# Redesigning a nanobody against an inorganic pyrophosphatase

The target was an inorganic pyrophosphatase from the Patescibacteria group. All structures here were predicted, and each outcome reflects a computed assessment of the interface rather than a measurement.

Target sequence: MEIKIFIEIPKGSRQKYELNEETGQIELDRTIYGPVYFPFEYGYIKNTLADDGDPLDALILTNEATFPGCTVLARIIGMLVMEDESGIDNKILAVPVSKINPAYSHINDISDLTDYEKNLIKEFFEVYKRMEPNKWVKVEGFADKERAIKEVEKTKNNYEKI

Starting nanobody: QVQLVESGGGLVQAGGSLRLSCAASGRTFSTYSMGWFRQAQGKEREFVATILSDGGRTYYTNSVKGRFTISRDDATNTVYLQMNSLKPEDTAIYYCAAQRGKRLFSAYKPRFYDYWGQGTQVTVSS

The two are predicted to dock like this:
């Protein structure tokens, strides 16, 4: 399954950007409090509505950064299952489609990631809000590609109903 | 789950001021992003202002920026819209709305709001 991900936070950034659709401008939402940096490209899947009322979040597992507001065509490989103070907050894991970047063509699901890569993602999300008042994260683990696709389909259906 | 009741509408002369209030009932008012929308005769409902649950950030449509101020009081579960320097084109039914989302991209669009008040009429005479 191919999905379009709108990038809000490039790899290596502490700066959380967002699009102001009223003005068309990319605005800085906030700087992450802790001395931690996003390990991969981070944003959301267009035309989705998760149970928390926001678009479904996603990571693109690449070593090269794009920029805030870049849209990347990616393919789903799995999902990080987690919860925060606002409820369920799962993250889709994806890689660029091969025609955009063939360097990730060998990654098809979670099992193709190293233990280090999986642990890096888990640790980042468990700690990145720790310095923020009244914010917390609890990571349950990882889900396979099939479950991630079902989540994306559910959130696309939710979006279409409104 | 959440009920919203607007008040404070009425008739006012151009250049005047009104303050709209929106009383919310429900268990976790502070977790909702709140918005004001308006609908003029024969037009679609349009965004006026929002105050996000995440950090209390505020945003306004261009035509009201500098004249209108949205605020919230979580202790009384109330959202306000202070409307100054009113113009005849501000005439509309004003609706209070609530959503679970905390992102700006959804704050401008009525379809993302789960709960709505009944509306209060604001009429600005020349």
């Amino acid at each position: 399954m191919e999905i379009k991900i709108f990038i809000e936070i490039p790899k290596g950034s502490r700066q959380k950007y967002e699009l102001n659709e009223e003005t068309g401008q990319i605005e800085l939402d906030r700087t992450i409090y802790g001395p931690v940096y996003f390990p991969f490209e981070y944003g959301y899947i267009k035309n989705t509505l998760a149970d928390d009322g926001d678009p479904l979040d996603a990571l693109i597992l690449t070593n090269e950064a794009t920029f805030p507001g870049c849209t990347v065509l990616a393919r789903i490989i799995g999902m990080l299952v987690m919860e925060d103070e606002s409820g369920i907050d799962n993250k889709i894991l994806a890689v660029p489609v091969s025609k955009i970047n063939p360097a990730y063509s060998h990654i098809n699901d979670i099992s193709d990631l190293t233990d280090y890569e999986k642990n890096l993602i888990k640790e980042f999300f468990e700690v990145y809000k720790r310095m923020e008042p009244n914010k917390w994260v609890k990571v349950e683990g990882f889900a396979d590609k099939e479950r991630a696709i079902k989540e994306v389909e559910k959130t696309k259906n939710n979006y279409e109903k409104i | 789950q959440v009920q919203l009741v607007e008040s404070g509408g009425g008739l006012v002369q151009a250049g005047g001021s009104l303050r709209l209030s929106c009383a919310a009932s429900g268990r976790t008012f502070s977790t909702y992003s709140m918005g004001w929308f308006r609908q003029a005769q024969g037009k679609e409902r349009e965004f006026v202002a929002t105050i996000l649950s995440d950090g209390g950030r505020t945003y306004y449509t261009n035509s009201v920026k500098g004249r209108f101020t949205i605020s919230r009081d979580d202790a009384t579960n109330t959202v306000y819209l202070q409307m100054n320097s009113l113009k005849p084109e501000d005439t509309a039914i004003y609706y209070c709305a609530a959503q679970r989302g905390k992102r700006l991209f959804s704050a401008y669009k009525p379809r993302f709001y789960d709960y709505w008040g009944q509306g209060t009429q604001v009429t600005v005479s020349s």

Residues are numbered sequentially along each chain, not by an antibody scheme. The starting design rested mainly on its CDR3 loop. There, R103 formed salt bridges with target E8 and D57, K102 with target E85, and K109 with target E21. Binder L104 lay against target E18 and N20, F105 against target P55, and F112 against target Y159 and I162.

In CDR2, R57 paired with target E18 and D29, while the binder's D54 paired with target R30 and K135. The target has a D54 of its own, which hydrogen-bonded to the CDR3 backbone. Each candidate was made from the best design so far and compared with it, and only improvements were carried forward.

Candidate 1. R100→V + K102→G gave a large predicted loss. R100 had hydrogen-bonded to the backbone of target D51, and K102 had paired with target E85. Neither new side chain can make such bonds, a plausible cause, although the variant could not be placed reliably on the target.

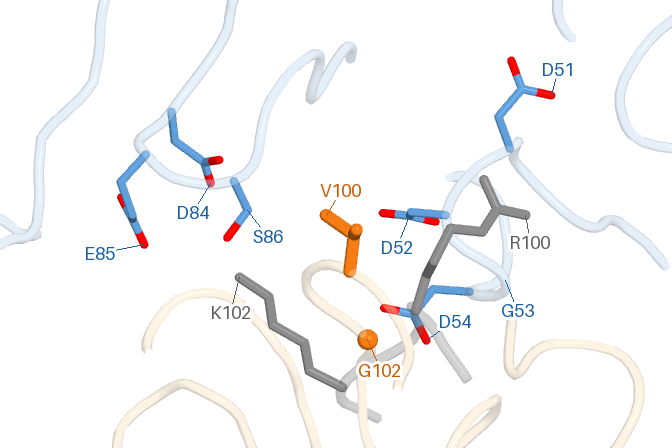
R100→V and K102→G near target D51, D54 and E85, with old side chains in gray, new ones in orange and target residues in blue. The close-ups each come from a single predicted structure, whose polar contacts are dashed; only those that persist from model to model count as bonds in the text.

Candidate 2. The predicted effect of R100→E + Y108→V was strongly negative. Glutamate reversed the charge beside the target's acidic D51 loop, and valine lacks the hydroxyl of Y108, which had hydrogen-bonded to target N20. Either could have mattered, but the new arrangement was too uncertain to tell.

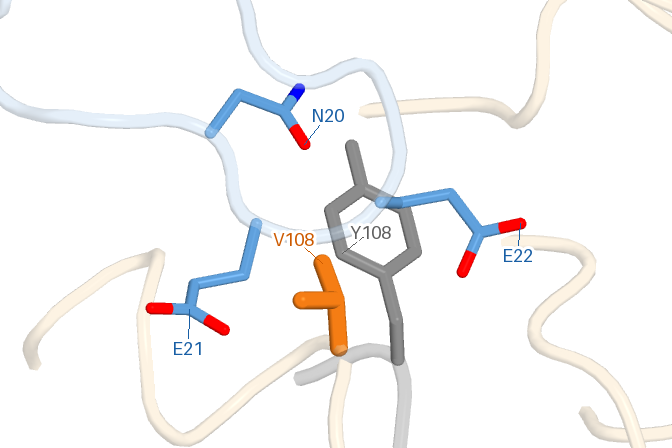
Y108→V beside target N20, E21 and E22.

Candidate 3. R57→N + R100→L also brought a large predicted loss. Two positive charges disappeared, one from between target E18 and D29 and one from beside target D51. No dependable pose emerged, so weaker attraction to these acidic patches is only an inference.

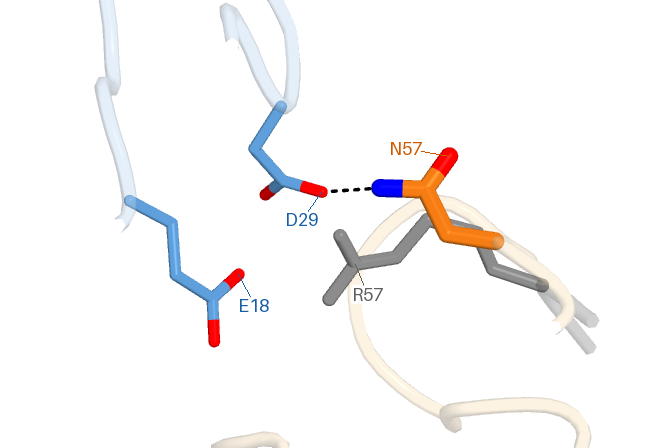
R57→N with target E18 and D29.

Candidate 4. With G101→T + L104→E, the predicted effect was sharply negative. G101 had just grazed target residues D52 to D54, and L104 had rested on target E18 and N20. Threonine may have crowded the loop and glutamate may have repelled target E18, though the variant's placement was unresolved.

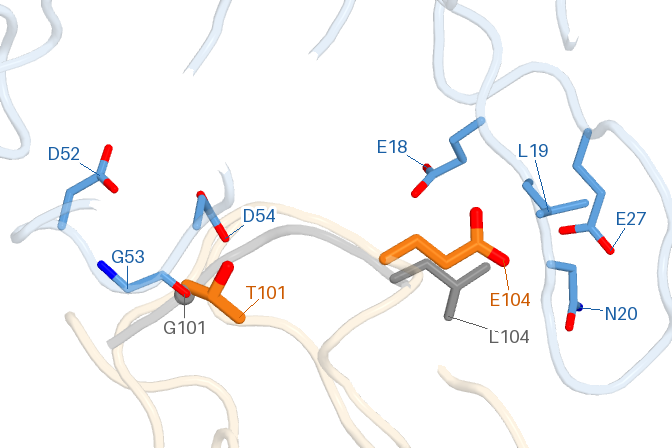
G101→T and L104→E laid onto the earlier design's pose, near target E18, N20, D52 and D54.

Candidate 5. A large predicted loss followed R100→N + R103→H. Histidine is shorter than arginine and mostly neutral, making it an unlikely substitute in the salt bridges to target E8 and D57. The modelled complex was unreliable, and the removal of R100 may share the blame.

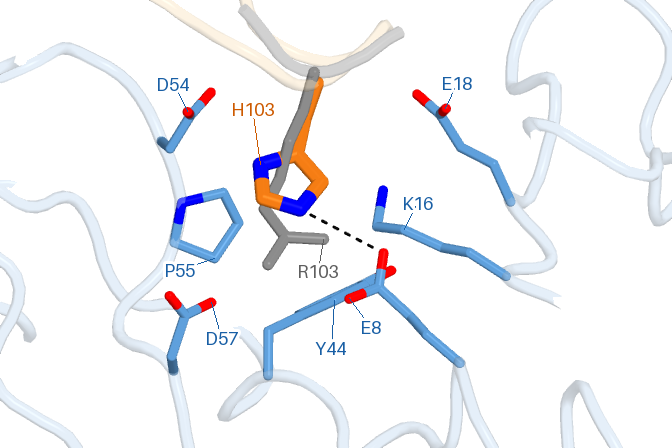
R103→H among target E8, K16, D54 and D57.

Candidate 6. R111→K left the prediction essentially unchanged and was not kept. Lysine still leaned on target I162 but gave up arginine's hydrogen bond to target Y159, suggesting that this bond contributed little.

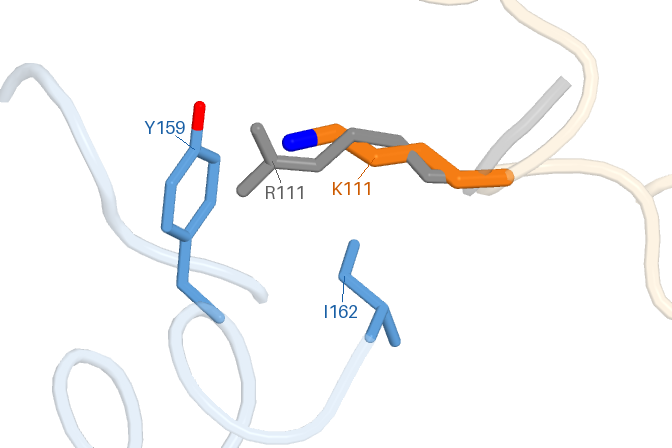
R111→K next to target Y159 and I162.

Candidate 7. R57→I + K102→S had a negative predicted effect. The old side chains had formed salt bridges with target E18, D29 and E85, which neutral residues cannot reproduce. That may account for the result, but there was no trustworthy pose in which to inspect the new contacts.

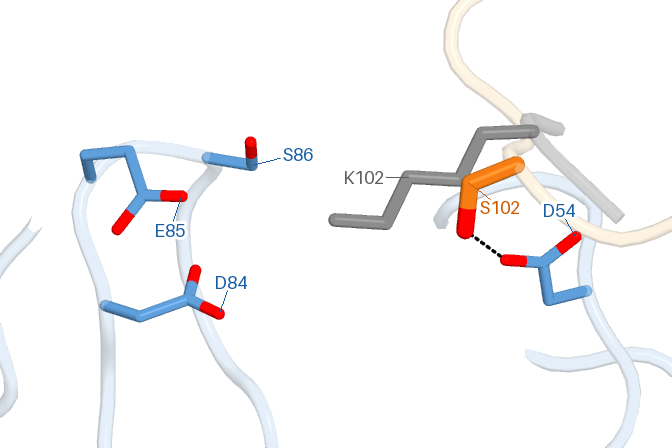
K102→S near target D54, D84, E85 and S86.

Candidate 8. G101→P alone produced a large predicted loss. Glycine had made only glancing contact with the target, and the variant could not be positioned with confidence. Proline restricts the backbone and removes its amide hydrogen, so it may have prevented the shape CDR3 needed here.

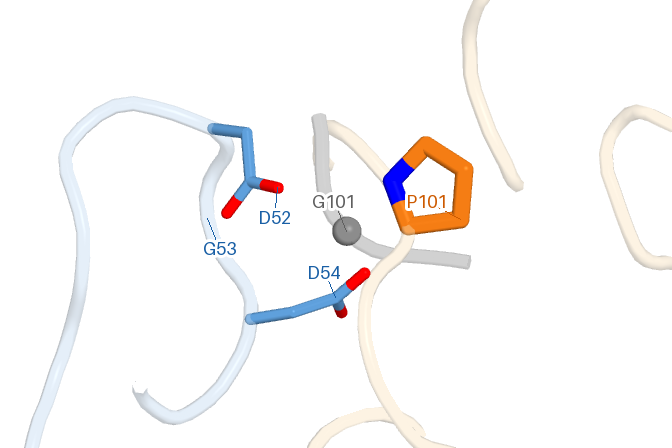
G101→P laid onto the earlier design's pose, beside target D52, G53 and D54.

Candidate 9. G55→R produced a predicted gain and became the best design so far. Where glycine had no lasting contact, arginine formed a salt bridge with target D29, hydrogen-bonded to its backbone and lay against target R30. Binder Y59 also gained a hydrogen bond to target E18. These additions apparently outweighed the like charge of target R30 and two lost links, from binder D54 to target K135 and from the binder's L104 backbone to target E18.

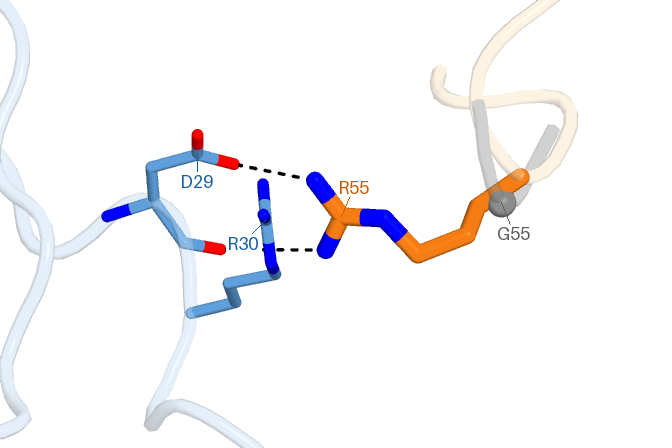
G55→R with target D29 and R30.

Candidate 10. For Y59→I + F112→W, the predicted effect was strongly negative. Isoleucine lost the hydrogen bond to target E18. The bulkier tryptophan stayed on target Y159 but traded target I162 for L49 and P55. Binder R103 also lost its backbone bond to target D54, hinting that CDR3 had shifted.

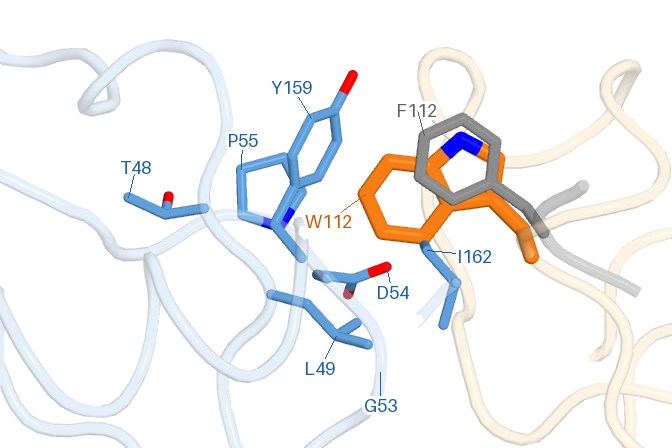
F112→W among target L49, P55, Y159 and I162.

Candidate 11. Binder D54→W + G101→Y led to a large predicted loss. Removing the aspartate might have eased repulsion from target D29, but two bulky rings arrived, one in place of the flexible CDR3 glycine. Crowding is a reasonable guess, since no convincing complex was obtained.

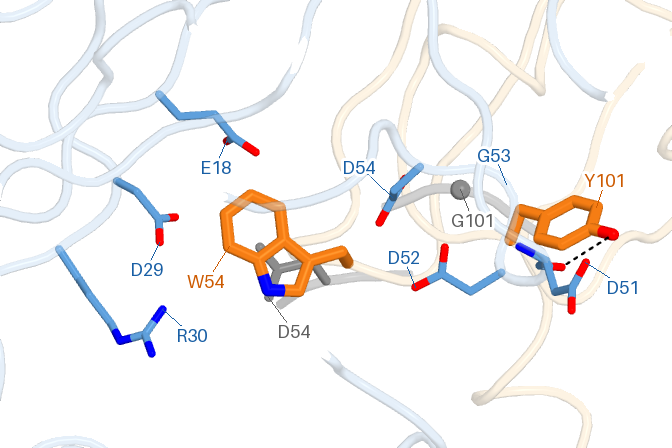
Binder D54→W and G101→Y near target D29, R30, D52 and G53.

Candidate 12. L104→M + Y108→P had a strongly negative predicted effect. Methionine only brushed target E18, whereas leucine had nestled against both E18 and N20. Proline kept contact with target E22 but lost tyrosine's hydrogen bond to target N20. Together they seem to have loosened the fit along this strand.

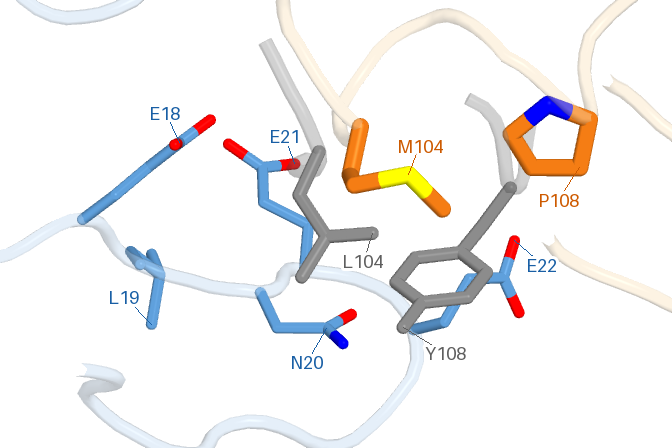
L104→M and Y108→P along target residues E18 to E22.

Candidate 13. On its own, L104→E was enough for a large predicted loss. Glutamate hydrogen-bonded to target N20 but placed a negative charge near target E18 and E27. Repulsion probably outweighed the new bond. The hydrogen bonds from binder Y59 to target E18 and from the binder's R103 backbone to target D54 also vanished.

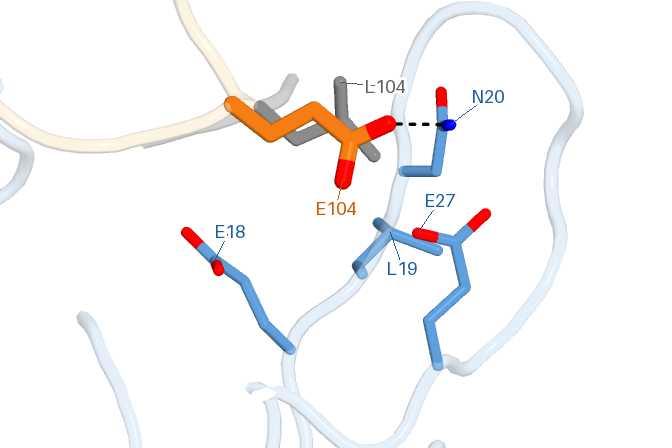
L104→E beside target E18, N20 and E27.

Candidate 14. The predicted effect of R57→E + F105→M was negative. Glutamate exchanged the salt bridges with target E18 and D29 for a like charge near D29. Methionine kept phenylalanine's contact with target P55 and added target Y44. The charge reversal looks the likelier cause, although it was not tested alone.

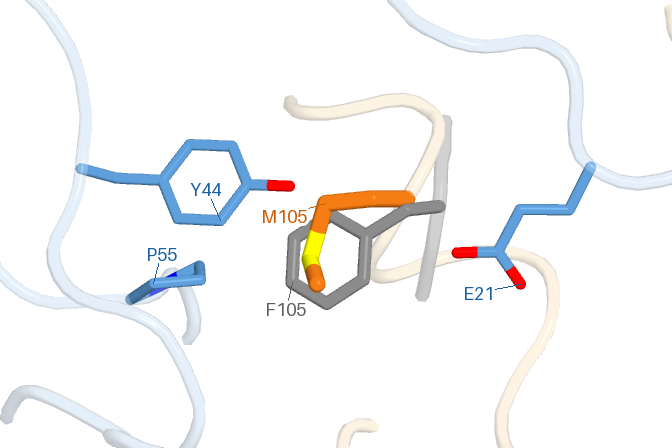
F105→M with target E21, Y44 and P55.

Candidate 15. Y59→W + F112→L resulted in a large predicted loss. Tryptophan only skimmed target N20 and E27, leaving no hydrogen bond to target E18, while leucine touched target L49 and I162 but no longer Y159. A new salt bridge from binder K102 to target D84 evidently did not compensate.

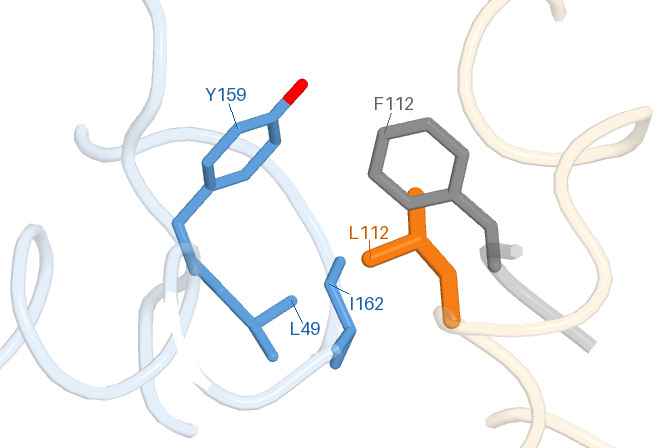
F112→L near target L49, Y159 and I162.

Candidate 16. F105→I + S106→W had a positive predicted effect, and both replacements were carried forward. Isoleucine kept target P55 and added target Y44. Serine had no consistent partner, whereas tryptophan spread across target L49, D54, P55 and Y159. Covering this largely nonpolar patch probably helped, though the two contributions cannot be separated.

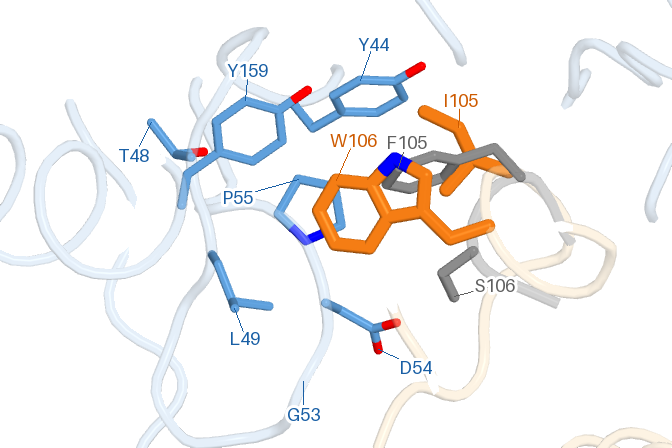
F105→I and S106→W among target Y44, L49, P55 and Y159.

Candidate 17. R111→Y caused a large predicted loss. Tyrosine rested on target I162, as arginine had, while binder R100 lost its packing against target G53. These modest contact changes do not explain the size of the drop.

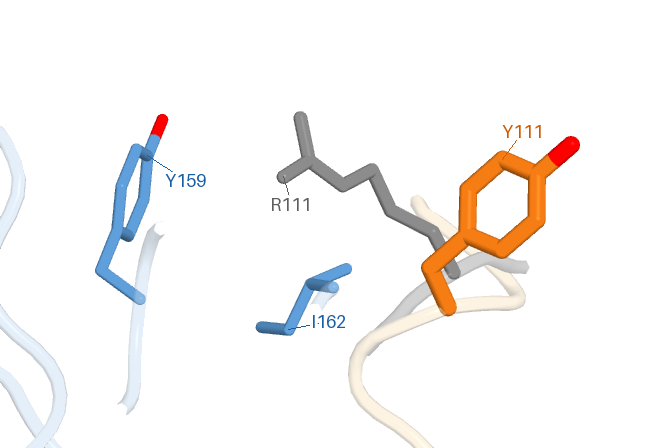
R111→Y beside target Y159 and I162.

Candidate 18. Q99→R + W106→Y yielded a predicted gain, and both were kept. Glutamine had made no stable contact, but arginine formed a salt bridge with target D54 and hydrogen-bonded to the backbone of target G53. Tyrosine retained tryptophan's packing partners and added a hydrogen bond to the backbone of target T48. Binder G101 and R103 gained bonds to the target backbone at D52 and P55, respectively. This network seemingly outweighed the losses, which included the salt bridge from binder K109 to target E21.

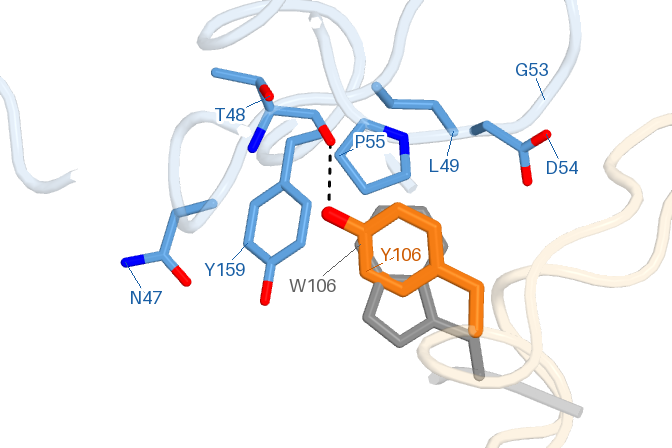
W106→Y among target T48, L49, D54, P55 and Y159.

## The final design

Candidate 18 was the best overall, with a confidently modelled interface and a large predicted gain over the start. It carried G55→R + Q99→R + F105→I + S106→Y.

Final sequence: QVQLVESGGGLVQAGGSLRLSCAASGRTFSTYSMGWFRQAQGKEREFVATILSDRGRTYYTNSVKGRFTISRDDATNTVYLQMNSLKPEDTAIYYCAARRGKRLIYAYKPRFYDYWGQGTQVTVSS

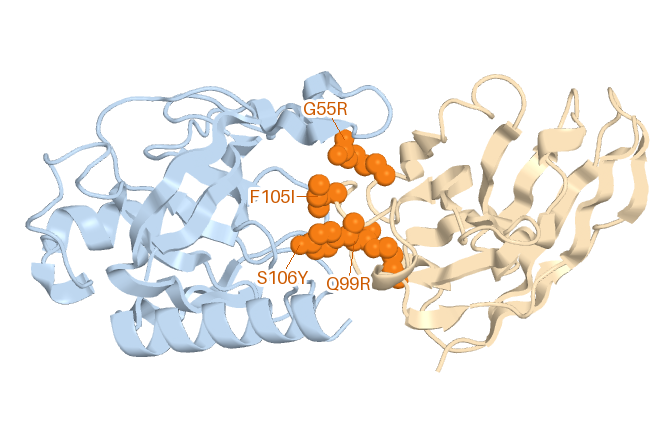
The whole final complex, with the target pale blue, the binder pale orange and side chains that differ from the start as orange spheres.

## What this target wants

The predictions favor long, positive side chains facing the target's acidic patches: binder R55 and R57 around target D29 and E18, R99 and R100 at the target's D51 to D54 loop, and R103 at target E8 and D57. Every candidate that removed binder R57, R100 or R103 fared worse, though always alongside another replacement.

They also favor nonpolar packing around target L49, P55, Y159 and I162. In the final binder this came from isoleucine at 105, phenylalanine at 112 and a tyrosine at 106 that also reached the target backbone. Along the target's E18 to N20 strand, the favored binder residues were leucine at 104 and hydrogen-bonding tyrosines at 59 and 108. At binder position 111, lysine was tolerated in place of arginine, but tyrosine was not.

The predictions argue against acidic side chains at binder position 104, and probably at 57 and 100. They also favor leaving binder G101 alone: every candidate with a branched, rigid or bulky residue there showed a large predicted loss.